How does a binder grip a surface where greasy side chains lie among charged ones? Covering hydrophobic groups pays, but a charge stripped of its water needs a partner in return. That is the problem posed by this patch of loops and helices on a probable uroporphyrin-III c-methyltransferase, and the binder facing it is a nanobody. All structures and changes in binding described here are predictions, not measurements.

The target sequence: MAKVGVRVKVKRIYWPRDPDDGPWVLVERLWPRGVRRGSVDLWMKEAAPSPELRKWFSHDPSKWEEFRTRYLEELSRNPAVEELLEIARRGNVTLVYSARDEEHNGAVVLREFLEKALEG

The starting nanobody: QVQLQESGGGLVQAGGSLRLSCAASGNIDDLKLTGWYRQAPGKERELVASILFGILTRYADSVKGRFTISRDNAKNTVYLQMNSLKPEDTAVYYCAAAEFVEVSTPFGSEEGYDYWGQGTQVTVSS

In silico complex, binder last:
């Protein structure tokens, strides 16, 4: 279908930017080591997992399903996400993360949340 | 390093219109957020309007429906079209911009802007 016409991408922040990425949005509370300020377009640290949830998860894949559930709940109550939704409605956006685990990170969960919100 | 230069201010009668311009040095595409602030005598500087990525606009409640922010990338310029001006709009208007946007600060906060113009006076007479 001519869906909403937007694509939410997820990339590691250390990978090259592609022409169709749209804005690069960092959703982590701490600025990643070795990343220049100009490498991203938007830093939305208030939409990142809470410090308590991030510390509890500690990148442990065995905790993934509970982390995913808790972060989705945080996102459902987080007013900062509304601005990100508005950006995503207008075009492609790329969520960037610094973790080595490409499958078990906050950006993956945030993409899921945004995609559901955009499609309804 | 980015320099911002406002123009278009002046004296206008209530009900009139003005268009403010803000010319940016360098490539305006690198300025992810641009906005207009104003400061009336004896008051704190306040956000009037902002535009993020050239598309997402926000306005102070006091100017909604009367003012329009826009950006012309070819001219490297941000505009503020001000219609139905009131004496309460009298202020020095400042252009501001940021190359990088951190949303953790309250929207409209001056701390999110890296560059500021010198200001242009707008005076609205009764």
């Amino acid at each position: 279908m001519a869906k909403v016409g937007v694509r939410v991408k997820v990339k590691r922040i250390y990978w090259p930017r592609d022409p169709d990425d749209g804005p690069w949005v960092l959703v982590e509370r701490l600025w990643p080591r070795g990343v220049r300020r100009g490498s991203v377009d938007l830093w939305m640290k208030e939409a990142a997992p809470s410090p308590e949830l991030r510390k509890w998860f500690s990148h442990d894949p065995s905790k993934w399903e509970e982390f995913r559930t808790r972060y989705l709940e945080e996102l459902s109550r987080n007013p900062a996400v509304e601005e990100l939704l508005e950006i995503a409605r207008r075009g492609n956006v790329t969520l960037v993360y610094s973790a080595r685990d490409e499958e078990h990170n906050g950006a993956v969960v945030l993409r899921e949340f945004l995609e559901k919100a955009l499609e309804g | 390093q980015v320099q911002l230069q406002e123009s278009g201010g002046g004296l206008v009668q209530a009900g009139g219109s003005l268009r403010l311009s803000c010319a940016a040095s360098g490539n305006i595409d690198d300025l992810k957020l641009t906005g207009w602030y104003r400061q009336a005598p004896g008051k704190e500087r306040e956000l009037v309007a902002s535009i993020l990525f050239g598309i997402l606009t926000r306005y102070a409640d006091s100017v909604k429906g009367r003012f329009t922010i826009s950006r012309d990338n070819a001219k490297n310029t941000v505009y503020l079209q001000m219609n139905s001006l009131k004496p309460e709009d009298t202020a020095v208007y400042y252009c501001a911009a940021a190359e990088f946007v951190e949303v953790s600060t309250p929207f409209g906060s001056e701390e999110g802007y890296d560059y500021w113009g010198q200001g242009t006076q707008v005076t609205v007479s009764s």

Numbering runs sequentially along each chain, without an antibody scheme. Each mutant is built on the best design so far, the incumbent, and compared with it. Mutated residues always belong to the nanobody, and the partners they touch belong to the target.

The first mutant, p.Asp114Gly, removes an acidic side chain from CDR3. The starting design has no reliable modelled position on the target, so Asp114 has no known partners. The ranking is essentially unchanged. The mutant's placement is just as uncertain, and the starting design stays.

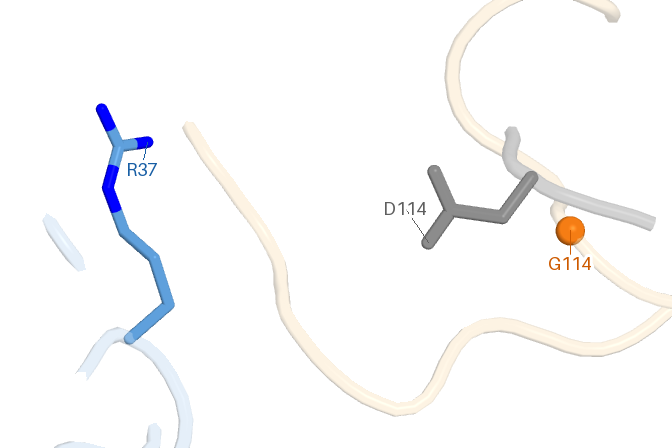
The site of p.Asp114Gly near the target's Arg37, with the old side chain gray, the new one orange and target residues blue. These views use one predicted model apiece and draw its polar contacts as dashes; the text goes by what most predictions agree on, which may be fewer bonds.

Also in CDR3, p.Glu102Gln turns an acid, again without assignable contacts, into its neutral amide. This mutant ranks lower. The charge may be useful, but with neither design dependably placed, no contact explains the result.

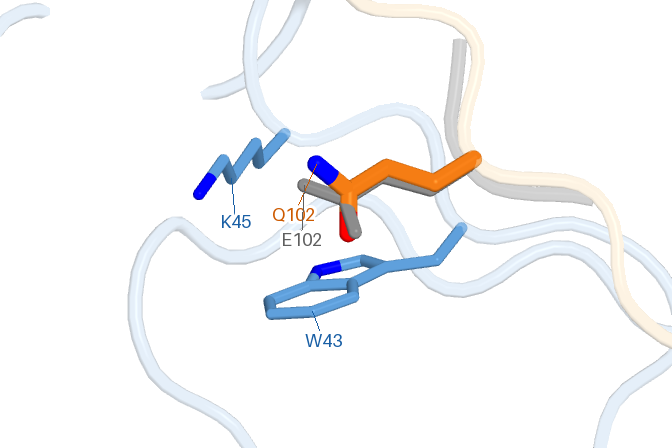
The p.Glu102Gln mutation, with the target's Trp43 and Lys45.

Next comes p.Ile55Arg + p.Glu99Asp + p.Phe100Leu + p.Val103Leu, one mutation in CDR2 and the rest in CDR3, all at residues with no established partners. Predicted affinity increases, making this the incumbent, and a defined interface appears. Arg55 lies against the target's Pro23, Arg90 and Gly91 and hydrogen-bonds to the backbone of Ile87 and Asn92. Asp99 forms a salt bridge with Arg37, while Leu100 nestles among Trp31, Arg37, Val40, Asp41 and Leu42. Leu103 touches Leu42, Met44 and Glu83, and its backbone pairs with that of Trp43. Leucines covering greasy surface, flanked by polar anchors, plausibly account for the gain, though no single mutation can claim it.

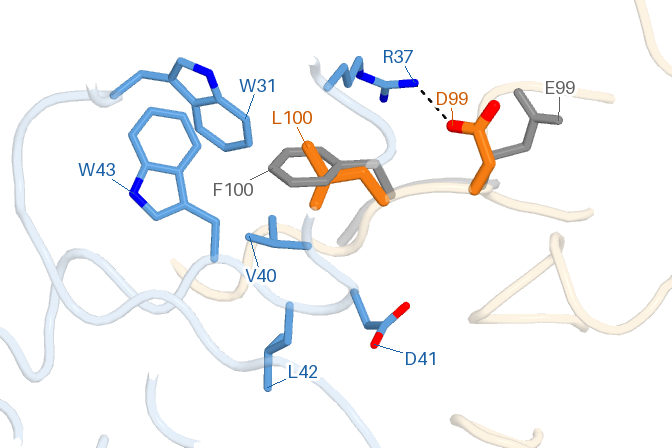
The p.Glu99Asp + p.Phe100Leu changes, with the target's Trp31, Arg37, Val40 and Leu42.

The mutant p.Leu56Lys + p.Arg58Asn + p.Leu103Ile + p.Asp114Glu alters Leu103 and several other contact residues. In CDR2, Leu56 rests on the target's Glu86 and Arg90, and Arg58 pairs with Glu83 and Glu86. Asp114 pairs with Arg37. Predicted affinity decreases, and the placement becomes uncertain again. Asparagine cannot replace Arg58's charge, and lysine near the target's Arg90 may be repelled, but either explanation is an inference.

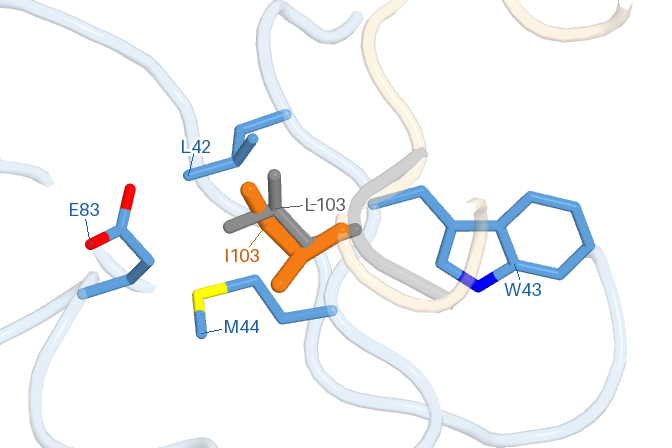
The p.Leu103Ile mutation, with the target's Leu42, Trp43, Met44 and Glu83.

In p.Asp30Arg + p.Gly112Arg, arginines replace a CDR1 and a CDR3 residue, neither in lasting contact with the target. The mutant ranks higher and becomes the incumbent. Arg112 forms a salt bridge with the target's Glu83, while Arg30 finds no regular partner. The nanobody's Ser104 now meets Glu46, and Arg55 gives up its bond to Ile87. The new ion pair is the likeliest reason, although the shift in overall charge could also help.

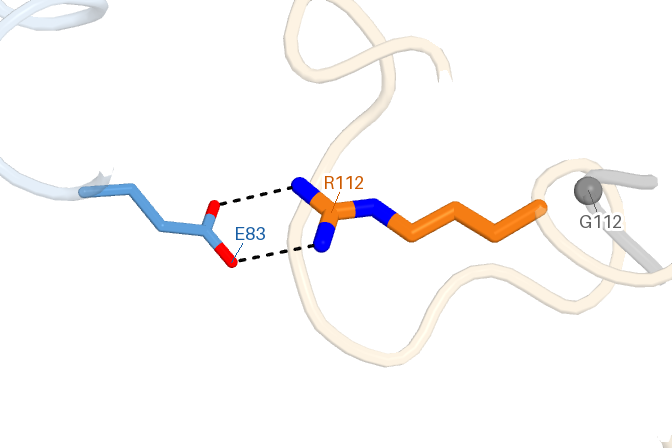
The p.Gly112Arg mutation, with the target's Glu83.

That arginine changes again in p.Arg55Leu + p.Leu56Met + p.Val101Asn + p.Arg112Lys. Going in, Arg55 bonds to the target's Asn92 backbone, Leu56 leans on Arg90, and Val101 touches Leu42 while pairing backbones with Asp41 and Trp43. Predicted affinity decreases sharply, leaving no trustworthy arrangement. Leucine lacks Arg55's side-chain hydrogen-bond donors and asparagine is a polar neighbour for Leu42, so both are suspects.

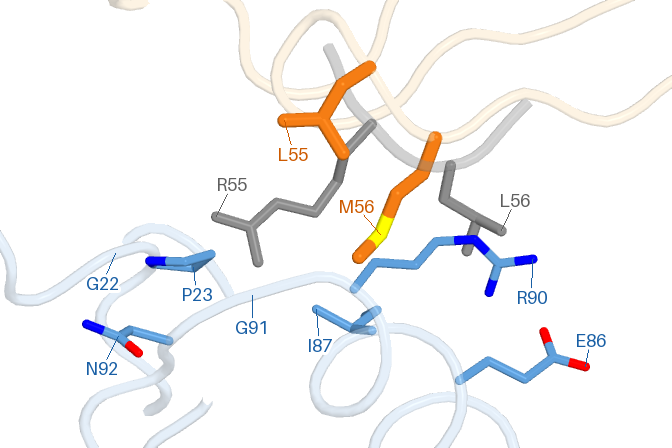
The p.Arg55Leu + p.Leu56Met changes, laid onto the earlier design's pose, with the target's Pro23, Ile87, Arg90 and Asn92.

With p.Phe53Val + p.Leu56Gly + p.Glu102Leu + p.Leu103Val, several side chains shrink. In CDR2, Phe53 touches the target's Pro23, Asp41, Leu42 and Ile87, and Leu56 touches Arg90. Glu102 pairs with Lys45, and Leu103 covers Leu42 and Met44. The result ranks far lower and cannot be placed with confidence. Removing hydrophobic bulk and a salt bridge together probably leaves too little to hold on with.

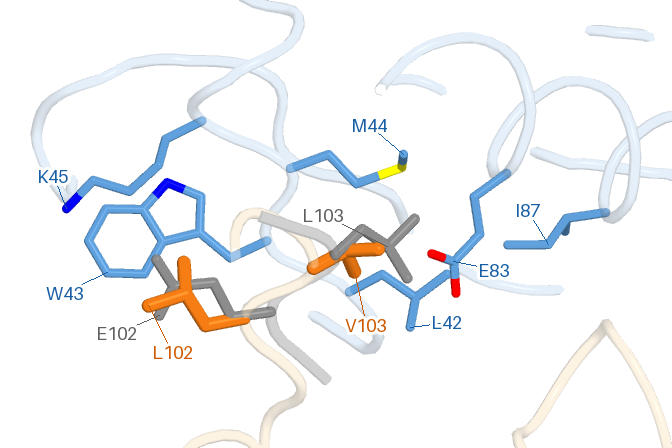
The p.Glu102Leu + p.Leu103Val changes, with the target's Leu42, Met44, Lys45 and Glu83.

The pair p.Ser104Ala + p.Arg112Gly trims the CDR3 residues that meet the target's Glu46 and Glu83, respectively. It ranks lower. Ala104 only grazes Glu46 and Gly112 has no lasting partner, although Arg55 regains its bond to Ile87. This fits a useful salt bridge at position 112, but the missing serine hydroxyl may share the blame.

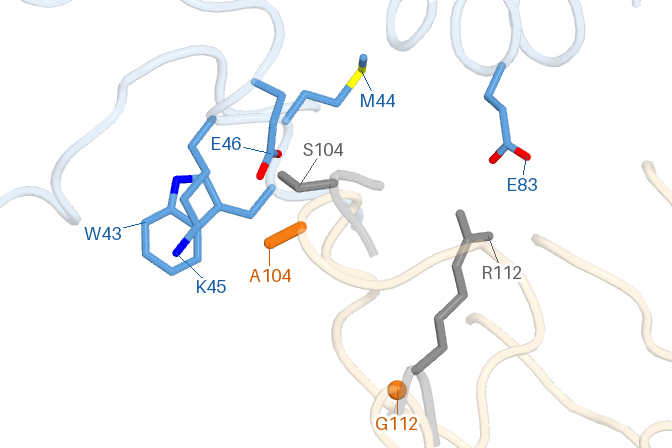
The p.Ser104Ala + p.Arg112Gly changes, with the target's Glu46 and Glu83.

On its own, p.Phe53Leu replaces the aromatic ring lying against the target's Pro23, Asp41, Leu42 and Ile87. Predicted affinity increases greatly, and the mutation is kept. Leu53 retains the hydrophobic partners and lets go of Asp41, as do the nanobody's Leu100 and Val101. Arg55 bonds to Ile87 again, and Leu56 reaches Glu83. Here the credit belongs to one mutation. Leucine probably fits better than the broad ring and lets CDR2 settle, while still reaching further than the valine tried earlier.

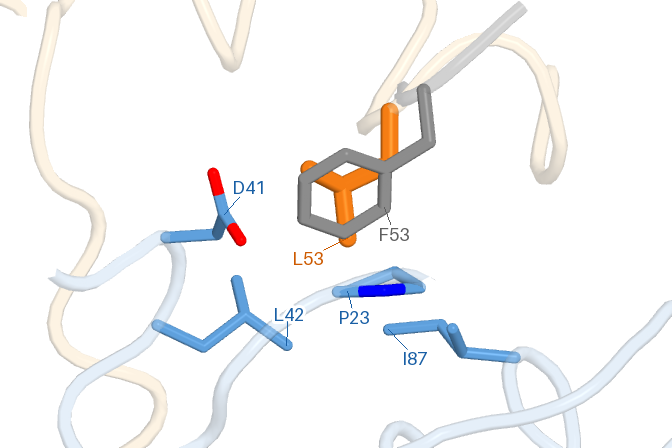
The p.Phe53Leu mutation, with the target's Pro23, Asp41, Leu42 and Ile87.

All the swaps in p.Leu53Val + p.Arg55Ile + p.Leu56Ile + p.Leu100Phe install hydrophobic residues. Leu53 sits as just described, Arg55 now bonds to the target's backbone at Ile87, Arg90, Gly91 and Asn92, Leu56 touches Glu83 and Glu86, and Leu100 touches Trp31, Val40, Leu42 and Trp43. This combination ranks lower. Val53 falls short of Ile87, and Ile55 merely rests on Arg90. Ile56 shifts toward Ile87 and Arg90, Phe100 trades Leu42 for Arg37, and the nanobody's Leu52 leaves Ile87. The new packing apparently cannot make up for the lost contacts and hydrogen bonds.

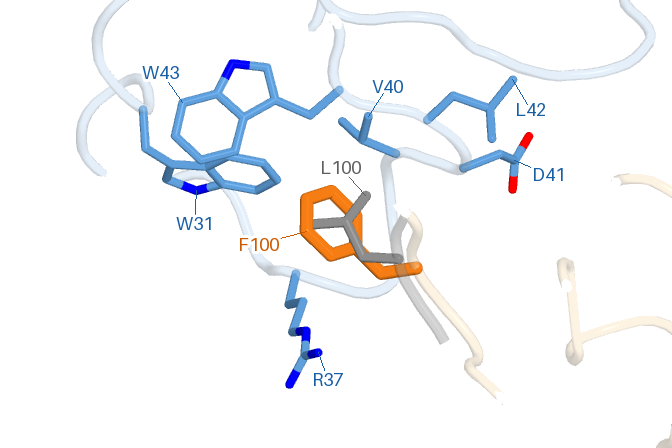
The p.Leu100Phe mutation, with the target's Trp31, Arg37, Val40, Leu42 and Trp43.

In p.Leu52Val + p.Arg55Ser + p.Arg58Gly + p.Leu103Phe, Arg55 and its backbone bonds are again involved. Leu52 of CDR2 touches the target's Ile87, Arg58 pairs with Glu86, and Leu103 sits among Leu42, Met44, Glu83 and Leu84. Predicted affinity decreases steeply, and no clear binding mode remains. CDR2 loses both arginines and phenylalanine may crowd the space at 103, but these effects cannot be separated.

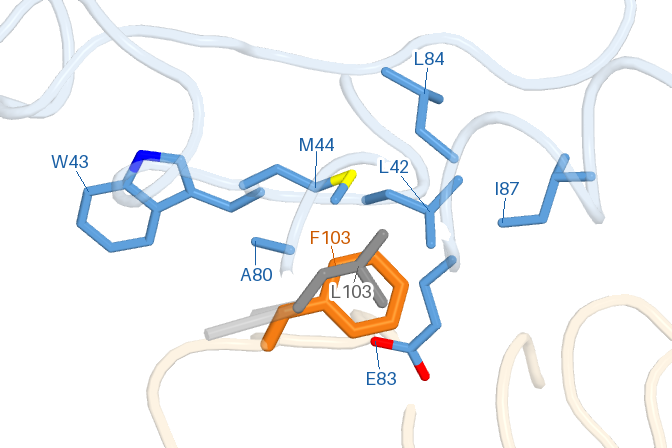
The p.Leu103Phe mutation, with the target's Leu42, Met44, Glu83 and Leu84.

The mutant p.Leu52Gln + p.Arg112Pro changes the leucine on the target's Ile87 and the arginine paired with Glu83. It ranks much lower, with its position unresolved. Proline removes the charge and may distort CDR3, while glutamine presumably suits an isoleucine neighbour poorly.

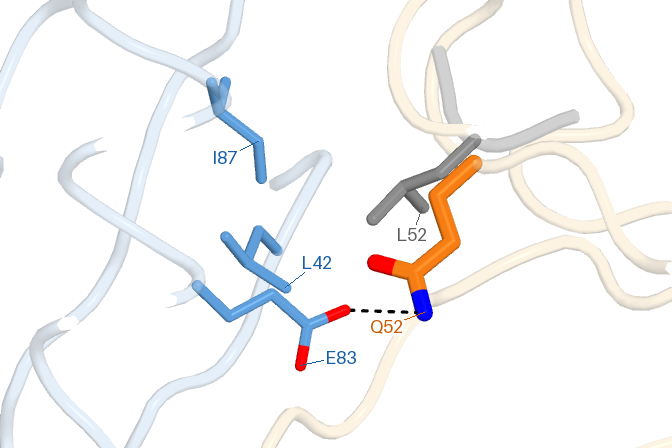
The p.Leu52Gln mutation, with the target's Leu42, Glu83 and Ile87.

Within CDR2, p.Leu52Tyr + p.Arg55Pro replaces that same leucine and the arginine bonded to the target's backbone from Ile87 to Asn92. The decrease in predicted affinity is large. Tyr52 hydrogen-bonds to Glu83, but Pro55 makes no lasting contact, and Leu56 slides from Glu83 and Glu86 to Arg90. The tyrosine's bond seems a poor exchange for Arg55's network, and proline may also reshape the loop.

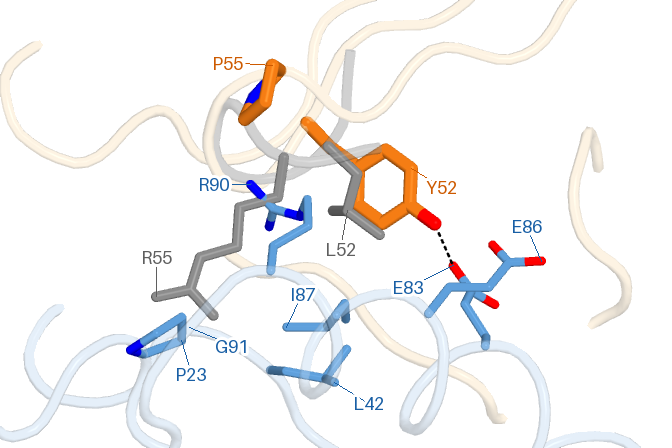
The p.Leu52Tyr + p.Arg55Pro changes, with the target's Pro23, Glu83, Ile87 and Arg90.

Next is p.Arg55Ser + p.Leu56His + p.Glu102Tyr + p.Asp114Thr. Beside Arg55 and its network, Leu56 touches the target's Glu83 and Glu86. Glu102 lies against Lys45 but also near the like charge of Glu46, and Asp114 currently has no regular partner. The mutant ranks far below the incumbent. His56 finds Ile87 and Arg90, and Tyr102 finds Trp43, but neither Ser55 nor Thr114 engages the target. Serine is probably too short to stand in for arginine, and losing the acids may add to the cost.

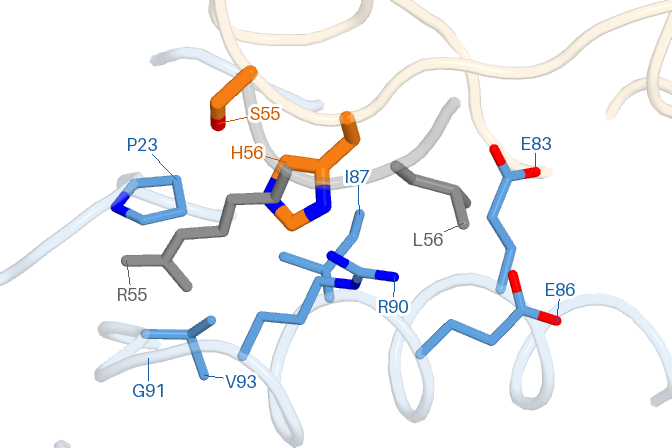
The p.Arg55Ser + p.Leu56His changes, with the target's Pro23, Glu86, Ile87 and Arg90.

In p.Ile28Leu + p.Thr34Val + p.Thr57Ile + p.Glu102Asp, the CDR1 and CDR2 changes fall on residues without steady target contact, while Glu102 sits by the target's Lys45 and Glu46. Predicted affinity increases, and this mutant takes over as incumbent. Leu28, Val34 and Ile57 stay off the interface, and Asp102 only brushes Trp43 and Lys45. The nanobody's Ser104 gains a hydrogen bond to the Glu46 backbone and Leu56 moves onto Ile87 and Arg90, while Leu52 and Val101 lose some packing. The shorter acid may ease repulsion from Glu46 while keeping the charge that glutamine lacked, though the contacts cannot show what the other mutations contribute.

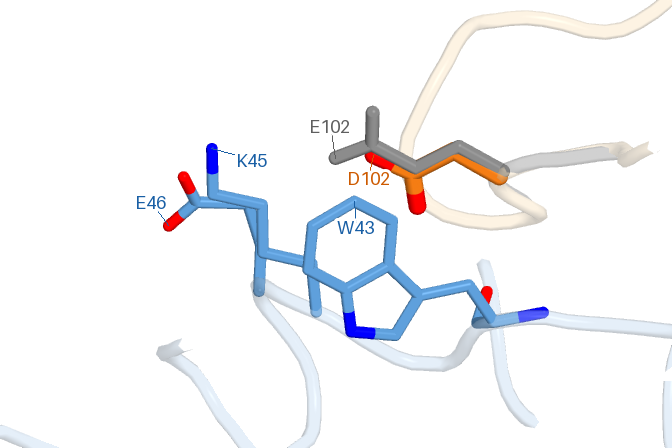
The p.Glu102Asp mutation, with the target's Trp43, Lys45 and Glu46.

The mutant p.Leu103Ser + p.Ser104Val reverses a greasy and a polar position in CDR3. Leu103 covers the target's Leu42, Met44, Glu83 and Leu84, and Ser104 bonds to the Glu46 backbone. It ranks much lower. Ser103 keeps the backbone pairing with Trp43, touches Met44 and bonds to Glu46, but abandons Leu42, Glu83 and Leu84. Val104 rests on Lys45 and Glu46, to which its backbone bonds. With hydrogen bonding largely preserved, lost hydrophobic burial at 103 is the likely cause.

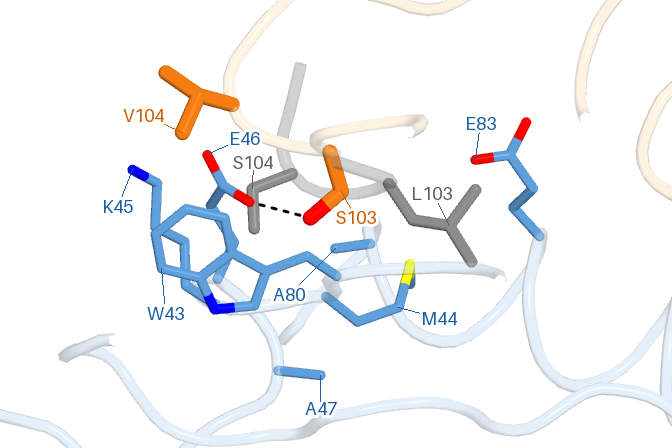
The p.Leu103Ser + p.Ser104Val changes, with the target's Trp43, Met44, Lys45, Glu46 and Glu83.

The best design overall is the incumbent produced by p.Ile28Leu + p.Thr34Val + p.Thr57Ile + p.Glu102Asp. It also carries p.Asp30Arg + p.Phe53Leu + p.Ile55Arg + p.Glu99Asp + p.Phe100Leu + p.Val103Leu + p.Gly112Arg. It ranks far higher than the start, and its interface is predicted with confidence.

Its sequence: QVQLQESGGGLVQAGGSLRLSCAASGNLDRLKLVGWYRQAPGKERELVASILLGRLIRYADSVKGRFTISRDNAKNTVYLQMNSLKPEDTAVYYCAAADLVDLSTPFGSEERYDYWGQGTQVTVSS

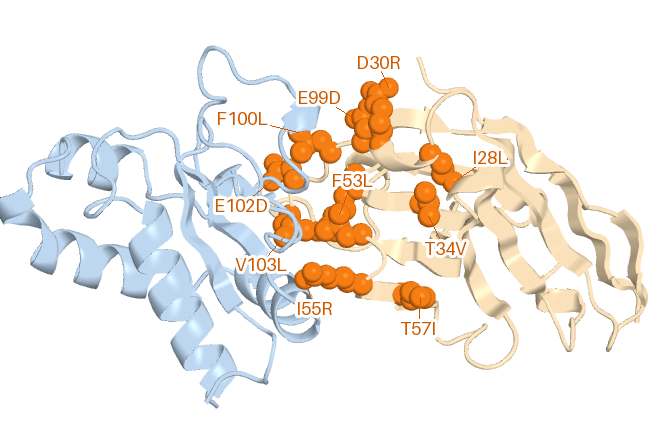
The whole final complex, with the target pale blue, the nanobody pale orange and side chains that differ from the start as orange spheres.

For this target, the predictions favor leucines around its Leu42: the nanobody's Leu53 toward Pro23, Leu100 toward Trp31, Val40 and Trp43, and Leu103 toward Met44 and Leu84. Leu56 covers Ile87 and Arg90. The preference for leucine over phenylalanine at 53 is the firmest lesson, since it is tested alone.

Around this core, they favor matched polar partners. The nanobody's Arg55 bonds to the target's backbone from Ile87 to Asn92, and its Val101 and Leu103 pair backbones with Trp43, while Ser104 holds Glu46. On the charged rim, Arg58 meets the target's Glu83 and Glu86, Arg112 meets Glu83, Lys32 meets Asp41, and Asp99 and Asp114 meet Arg37. A short acid appears to suit position 102.

The predictions argue against a bulky ring at 53 and against stripping charges from that rim. They also discourage replacing Arg55 or Leu103: every such mutant ranks lower, although each carries other mutations too.